# Tuning a minibinder against a Pseudomonas Imm26 family immunity protein

One lysine stands out in the binding site of this Pseudomonas Imm26 family immunity protein: its side chain offers both a nonpolar stalk to lean on and a positive tip to pair with. Our 74-residue minibinder meets it with a helix. All complexes here are models, and every binding outcome is predicted from them rather than measured.

Target sequence: MKAENTIKAGDYFTVPLSDGRFALCQGIWNGVNSDKKKFKNIFAFCVLSVSNDKLPSDNGSYLEFEYNKKKFKVIFSALEKISSGEWQVVGSGLLEKREFKDFYFNMAGTLYCNGDPVGVLPLDEYQRYITLAVSGYALIDKFLMQY

Starting binder: DNSDYILRIRFRLPASGRRVEMELFRARGIPKEFFREQVRELLKNLGVIKDDRDLDLAEIRKLPNVESAELIRV

Computed backbone of the complex, before any changes:
Amino acid sequence: MKAENTIKAGDYFTVPLSDGRFALCQGIWNGVNSDKKKFKNIFAFCVLSVSNDKLPSDNGSYLEFEYNKKKFKVIFSALEKISSGEWQVVGSGLLEKREFKDFYFNMAGTLYCNGDPVGVLPLDEYQRYITLAVSGYALIDKFLMQY
Amino acid sequence: DNSDYILRIRFRLPASGRRVEMELFRARGIPKEFFREQVRELLKNLGVIKDDRDLDLAEIRKLPNVESAELIRV
């Protein structure tokens, strides 16, 4: 039986890493707030720090990761570990002065803003935007382990 | 096995003949229908298909403009 926890844009949460450390993360967008049913079980977040402290510090900037020679700051994930409380919401903050206060992403060539479609992209413009690619939990751990 | 997967698909754009390689990611915790919707939306936006249809990997491989489609464990 799982607890029904939720997350909203700006919330802080912690992710336990496989080596016993913790990441402090901030929610950017929750797909449950989109009219599109396809997004209802996913969300996007950025990472502020990784440390041995159970509540790592907000150092004022989002960490950058690398995968397949591409650099990124935004991770898309299933909501399950938020809902269960394994990824524990620990506070709330503002996105007003953060990089992604208006959250644009490309899914399959359609440009979305905060989960609402705003246009179809020419193929040559796909790389201008963050691509929605939902990562599984093992891959997310691998990203976080970069720090 | 709770691995994530990449669908690597190589195809030619119908209008130009330009070869394109795209990778679409499927995470374990995401329903198969969402992944299939991403594939359909991509191919439709690029003109490879004209209408919505339920495409499995075998059907994707049979599309006239598709040169290959591989499911790769990450």
């Amino acid at each position: 039986m799982k607890a029904e926890n939720t997350i909203k844009a700006g919330d802080y949460f912690t992710v336990p890493l496989s080596d016993g450390r913790f990441a402090l993360c901030q929610g950017i967008w929750n797909g449950v707030n989109s009219d599109k049913k396809k997004f209802k079980n996913i969300f996007a977040f950025c990472v502020l720090s990784v440390s041995n402290d159970k509540l790592p510090s907000d150092n004022g900037s989002y960490l950058e990761f690398e995968y397949n020679k591409k650099k990124f700051k935004v991770i898309f994930s299933a909501l399950e570990k938020i809902s269960s409380g394994e990824w524990q919401v620990v506070g709330s903050g503002l996105l007003e002065k953060r990089e992604f206060k208006d959250f644009y992403f490309n899914m399959a060539g359609t440009l979305y803003c905060n989960g609402d479609p705003v246009g179809v992209l020419p193929l040559d413009e796909y790389q201008r935007y963050i691509t929605l690619a939902v990562s599984g939990y093992a891959l997310i751990d691998k990203f976080l382990m970069q720090y | 096995d709770n691995s994530d997967y990449i669908l690597r698909i190589r195809f030619r754009l119908p209008a130009s003949g330009r070869r394109v390689e795209m990778e679409l990611f499927r995470a374990r915790g995401i329903p198969k229908e969402f992944f299939r919707e991403q594939v359909r939306e991509l191919l439709k936006n690029l003109g490879v298909i004209k209408d919505d249809r339920d495409l499995d990997l075998a059907e994707i491989r049979k599309l006239p403009n598709v040169e290959s489609a591989e499911l790769i464990r990450v």

Each round mutates the working design, meaning the best binder so far. Residues belong to the binder unless identified as the target's.

## Round 1

E37, on the binder's helix, rests against target K38 and forms a salt bridge with it. What happens to binding if we introduce E to D at position 37?

Predicted binding stays about level, so E37 remains. The shorter aspartate has no steady target contact, and I30 loses touch with target I42. This salt bridge appears dispensable.

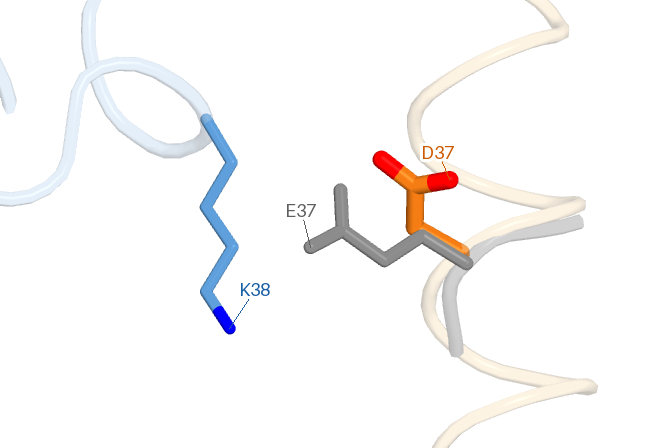
E to D at position 37 beside target K38, with the old side chain gray, the new one orange and the target blue. Throughout, dashed lines are the polar contacts of just the one model drawn; the text goes by what most predictions agree on, which may be fewer bonds.

## Round 2

Loop residue A27 lies against target V134 and S135, and helix residue Q38 against target M107. Does A to I at position 27, with Q to L at position 38, raise binding?

It doesn't; predicted binding falls sharply, and the pair is dropped. No reliable bound arrangement emerges. Branched isoleucine may crowd the loop, though neither mutation is tested alone.

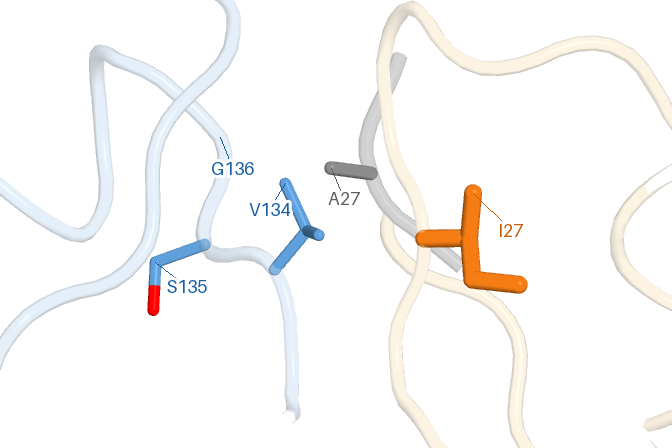
A to I at position 27, with target V134, S135 and G136.

## Round 3

Helix residue L46 touches target L123. With L to N at position 46, would the binder lose grip?

No, its modelled grip tightens, and N46 enters the working design. It trades the leucine contact for a hydrogen bond to target Y126, while D4 stops packing against target G136. A polar amide probably suits this spot beside the tyrosine better.

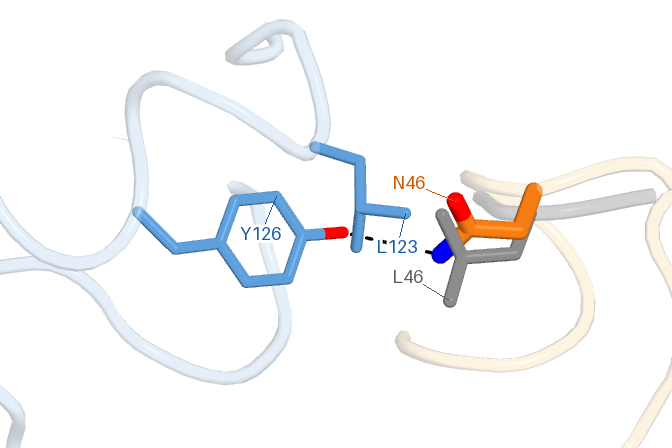
L to N at position 46, with target L123 and Y126.

## Round 4

R18, on the second strand, forms a salt bridge with target D124, and Q38 meets target M107. What would you expect from R to K at position 18 plus Q to L at position 38?

Weaker binding is predicted, so neither is kept. L38 still reaches target M107, but K18 makes no lasting contact, and D4 loses its hydrogen bond to target G136. The missing polar links may explain the decline; keeping a charge need not keep a salt bridge.

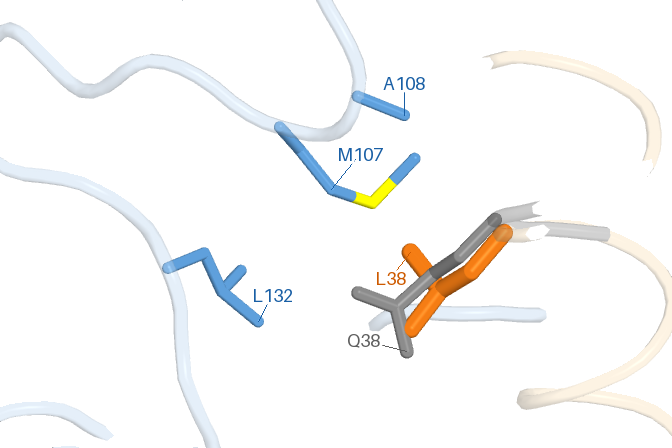
Q to L at position 38, with target M107, A108 and L132.

## Round 5

Loop residue D4 hydrogen-bonds to the backbone of target G136. Helix residue E41 engages the target through a salt bridge to K38, packing against A108 and hydrogen bonds to T110 and Y112. Is D to L at position 4, with E to Q at position 41, an upgrade or a downgrade?

A large predicted downgrade, which is discarded. L4 only grazes target V134, G136 and L139. Q41 keeps the old partners and adds a hydrogen bond to the backbone of target M107, but its salt bridge becomes a hydrogen bond. Losing either carboxylate could be responsible.

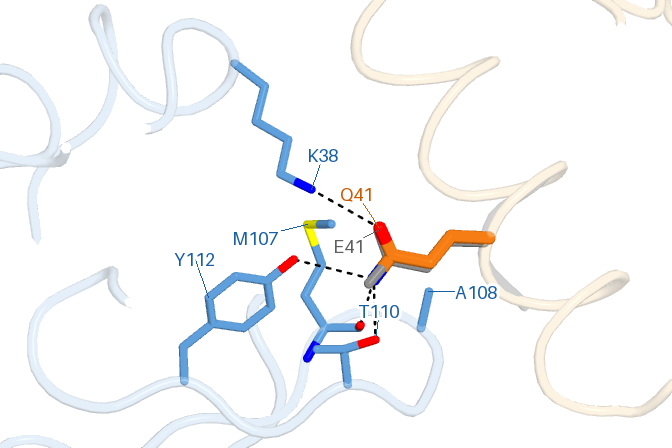
E to Q at position 41, with target K38, M107, A108, T110 and Y112.

## Round 6

Strand residue M22 rests on target Y126, and terminal V74 brushes target Y67. What follows from M to A at position 22 and V to I at position 74?

Computed binding decreases greatly, and both mutations are set aside. The model cannot place the binder with confidence. Alanine plausibly leaves a gap beside the tyrosine, although I74 may contribute.

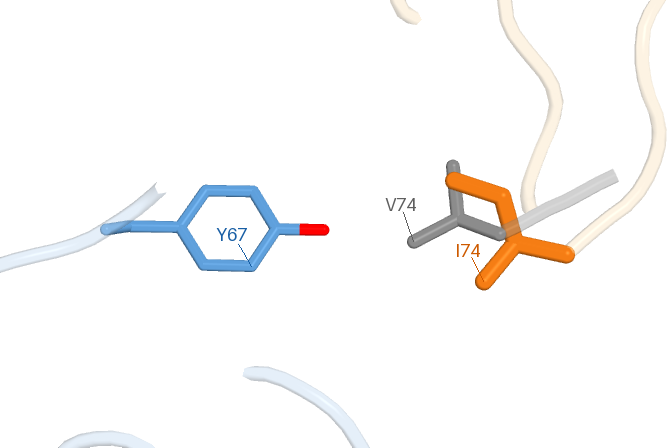
V to I at position 74, overlaid on the earlier design's pose beside target Y67.

## Round 7

A27 sits against target V134 and S135. Can you say whether A to D at position 27 raises binding?

It lowers predicted binding, so alanine stays. D27 contacts target S135 and G136, hydrogen-bonding to the latter's backbone, and F25 gains target Y67. Losing the contact with target V134, or partly burying a charge, may outweigh those additions.

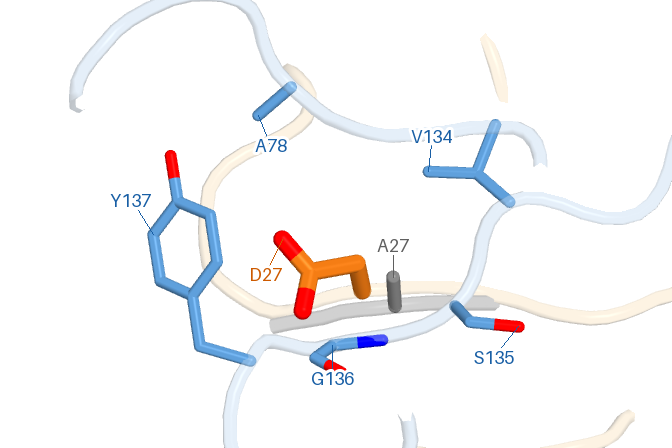
A to D at position 27, with target A78 and V134 through Y137.

## Round 8

R18 pairs with target D124, while helix residue F34 nestles among target K38, F39, I42, M107 and L132. Would R to V at position 18 and F to P at position 34 loosen the grip?

Yes, the predicted grip loosens severely, and the variant is rejected. It has no dependable docked structure. Valine cannot form a salt bridge, and proline removes the aromatic ring and may distort the helix.

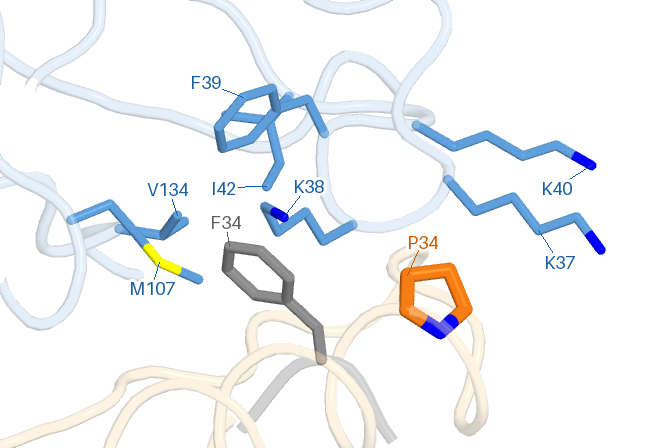
F to P at position 34, with target residues including K38, F39, I42 and M107.

## Round 9

L13, on the first strand, only just reaches target L123. What, if anything, should L to Y at position 13 do to binding?

It is predicted to weaken it greatly, so L13 stays. The binder's placement becomes uncertain. The faint original contact does not explain this; perhaps the larger ring disturbs the binder's own packing.

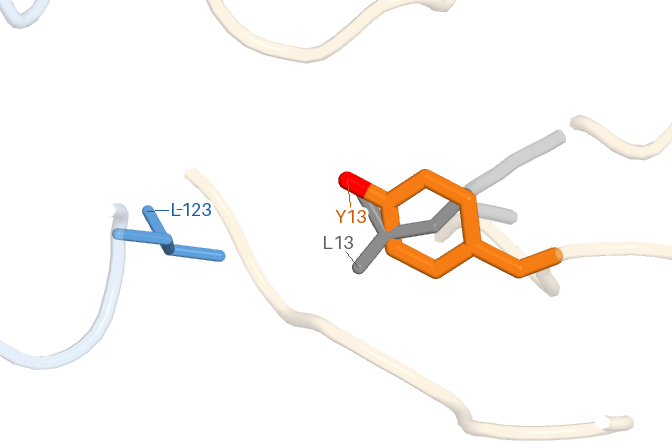
L to Y at position 13, with target L123.

## Round 10

D4 bonds to the backbone of target G136, and V74 skims target Y67. Do D to V at position 4 and V to F at position 74 make an upgrade or a downgrade?

A downgrade in computed binding, and neither carries forward. V4 makes only glancing contact with target G136 and L139, and F74 finds no steady partner. The lost hydrogen bond is a plausible cause, as in round 5, but is not isolated.

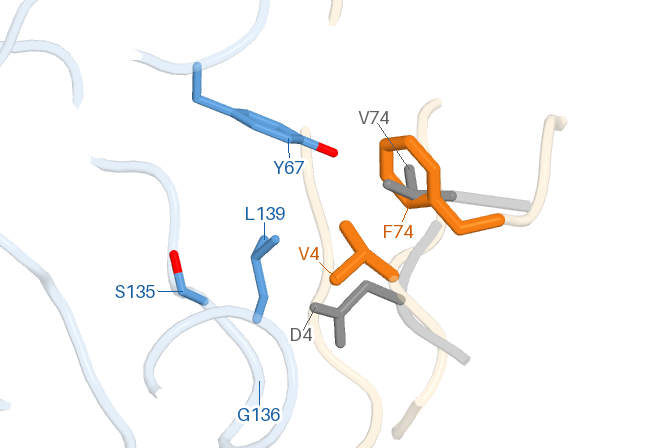
D to V at position 4 and V to F at position 74, with target Y67, S135, G136 and L139.

## Round 11

Loop residue I30 touches target A78 and V134, while E41 engages target K38, A108, T110 and Y112. Suppose we introduce I to T at position 30 and E to R at position 41: what happens?

Predicted binding drops steeply, leaving the working design unchanged. No convincing complex emerges. Arginine would bring positive charge toward the target lysine, and threonine offers less nonpolar surface; either could hurt.

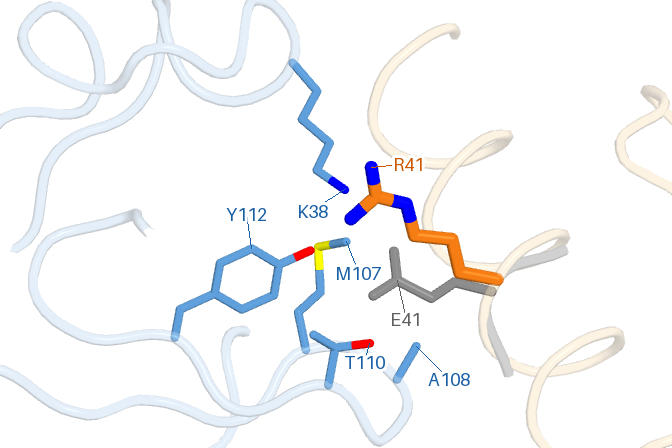
E to R at position 41, overlaid on the earlier design's pose with target K38, M107, A108, T110 and Y112.

## Round 12

Strand residue R26 has no consistent target contact. Does R to E at position 26 raise binding?

It doesn't; predicted binding is essentially flat, and R26 remains. E26 also lacks a partner, although F25 picks up target Y67. The charge reversal is probably tolerated because this side chain lies outside the interface.

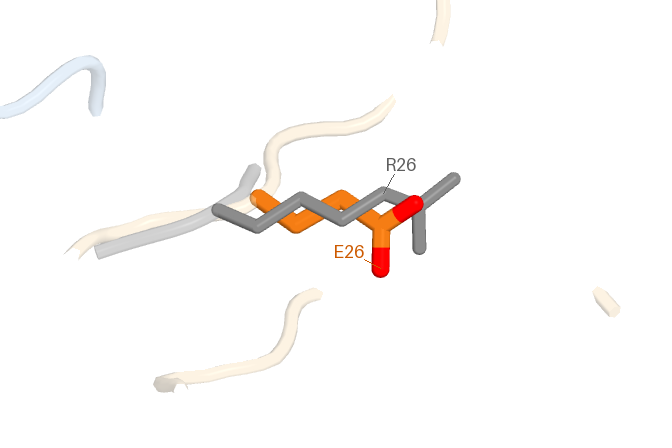
R to E at position 26, with no target residue near enough to draw.

## Round 13

F34 lies among target K38, F39, I42, M107 and L132, and Q38 shares that methionine. Would F to A at position 34 and Q to G at position 38 cost the binder its grip?

Yes, its modelled grip is far looser, and both are dropped. The bound geometry is unresolved. The small replacements probably strip away packing, and glycine may also destabilize the helix.

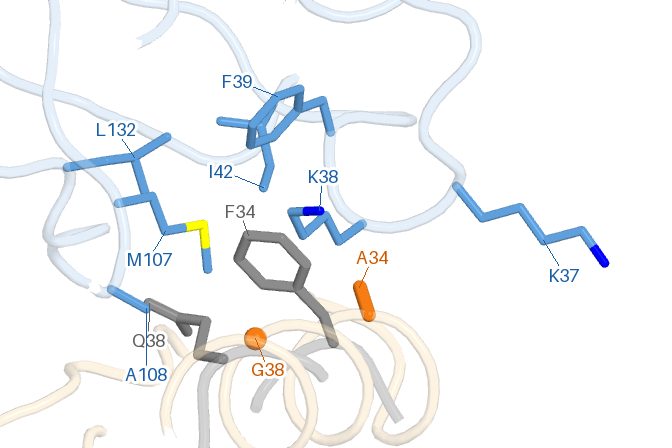
F to A at position 34 and Q to G at position 38, with target residues including K38, F39, I42, M107 and L132.

## Round 14

In the working design, strand residue F25 contacts target A133, V134 and L139, while loop residue G29 has no steady partner. What do you expect of F to L at position 25 with G to D at position 29?

Much stronger predicted binding, and both join the working design. L25 meets target A133, S135 and L139. D29 lies against target Y137 and hydrogen-bonds to its backbone. D4 and V74 also gain target L139, and F34 gains target V134. Aspartate often accepts backbone hydrogen bonds near the start of a helix, as it may here, and leucine may fit more closely. Their contributions cannot be separated.

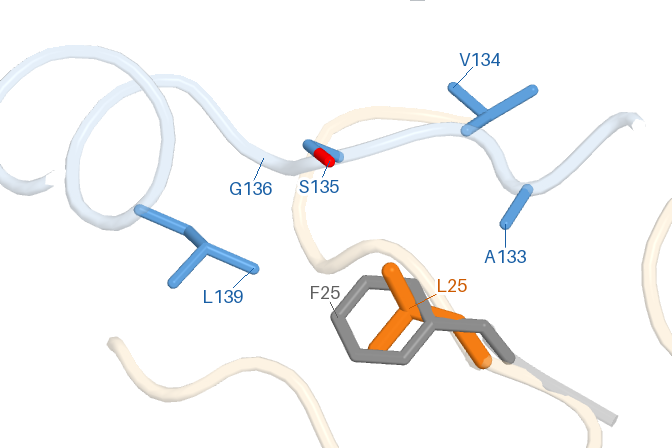
F to L at position 25, with target A133 through G136 and L139.

## Round 15

Strand residue V20 leans on target L123. Is V to D at position 20 an upgrade or a downgrade?

A major predicted downgrade, so valine stays. The model finds no trustworthy binding position. A carboxylate against leucine would likely shed water without gaining a polar partner, and aspartate also suits strands poorly.

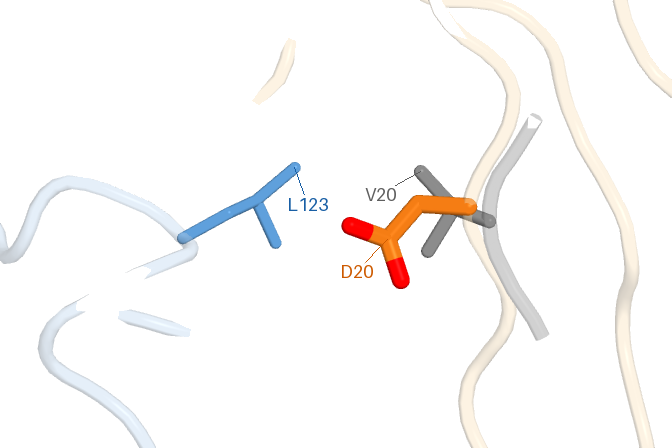
V to D at position 20, with target L123.

## Round 16

Loop residue D54 makes no lasting contact with the target. What happens with D to F at position 54?

Computed binding stays roughly put, and D54 is retained. F54 finds no partner either, suggesting that the added ring is too remote to help.

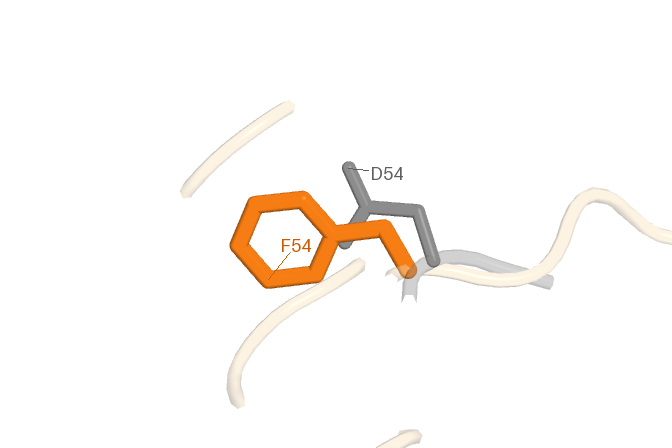
D to F at position 54, with no target residue within drawing range.

## Round 17

R18 pairs with target D124, and E41 reaches target K38, A108, T110 and Y112. Do R to M at position 18 and E to D at position 41 raise binding?

They don't; predicted binding is far lower, and neither is adopted. The complex cannot be modelled reliably. Methionine lacks arginine's charge, and aspartate may be too short to reach glutamate's partners.

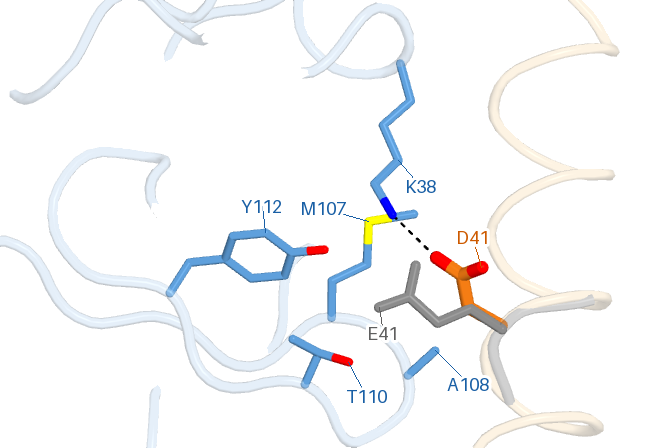
E to D at position 41, with target K38, M107, A108, T110 and Y112.

## Round 18

R18 still forms its salt bridge with target D124. Would R to A at position 18, on its own, loosen the grip?

Yes, the predicted grip loosens, so arginine stays. A18 has no steady target contact, which suggests that the bridge is useful. The larger losses in rounds 8 and 17 may therefore owe something to their mutations at positions 34 and 41.

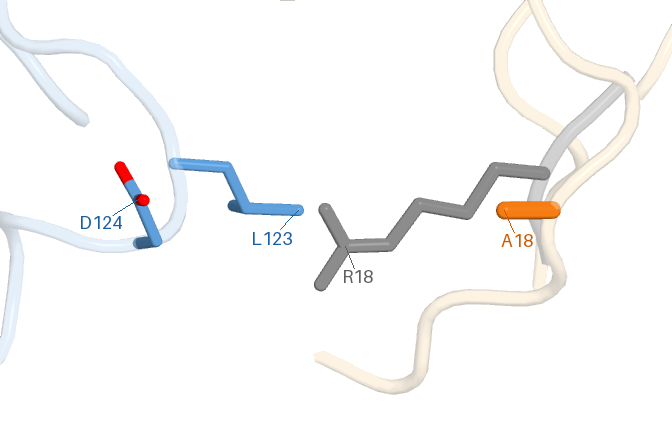
R to A at position 18, with target L123 and D124.

## Round 19

Loop residue R28 brushes target G136, and E67, on the third strand, has no regular target contact. What would you expect from R to P at position 28 and E to I at position 67?

Stronger binding is predicted, and both are kept. P28 still only brushes target G136, I67 has no steady partner, and V74 loses target L139. The contacts do not explain the gain. Proline might stiffen the loop, or isoleucine might stabilize its strand.

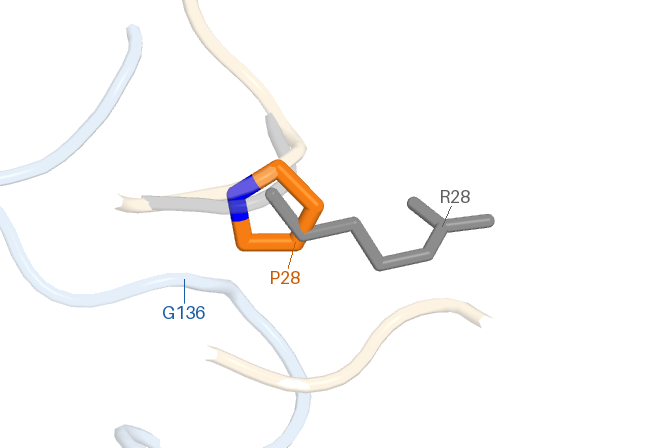
R to P at position 28, with target G136.

## What this target wants from a binder

The best design carries L25, P28, D29, N46 and I67. Its modelled interface is confident, and it is predicted to bind far better than the starting binder.

Final sequence: DNSDYILRIRFRLPASGRRVEMELLRAPDIPKEFFREQVRELLKNNGVIKDDRDLDLAEIRKLPNVISAELIRV

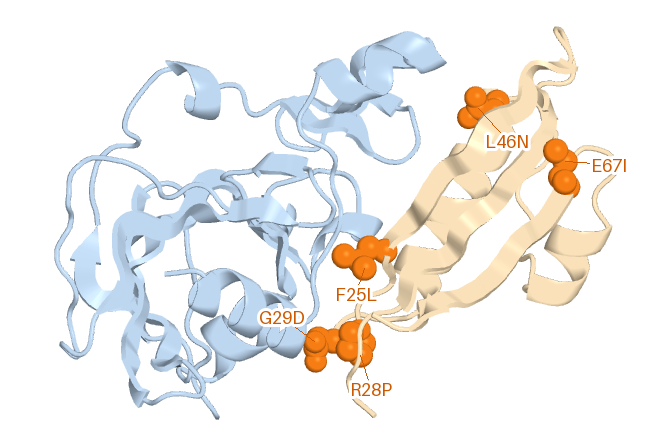
The whole final complex, with the target pale blue, the binder pale orange and side chains that differ from the start as orange spheres.

Along the binder's helix, the predictions favor aromatic F34 in the patch around target F39, I42 and M107, and long, acidic E41 reaching target K38, T110 and Y112. Both readings rest on paired mutations. A single mutation supports polar N46 beside target Y126.

On the second strand, they favor R18 opposite target D124, nonpolar V20 against target L123 and, less certainly, M22 against target Y126. Along target A133 to L139, they favor small A27, the combination of L25 and D29, and probably nonpolar I30 and a hydrogen-bond acceptor at position 4. P28 and I67 help as a pair, while the substitutions tried at positions 26, 37 and 54 matter little.

The predictions argue against aspartate at positions 20 and 27, tyrosine at position 13, and variants that remove R18, take away the ring of F34, or alter the charge or reach of E41.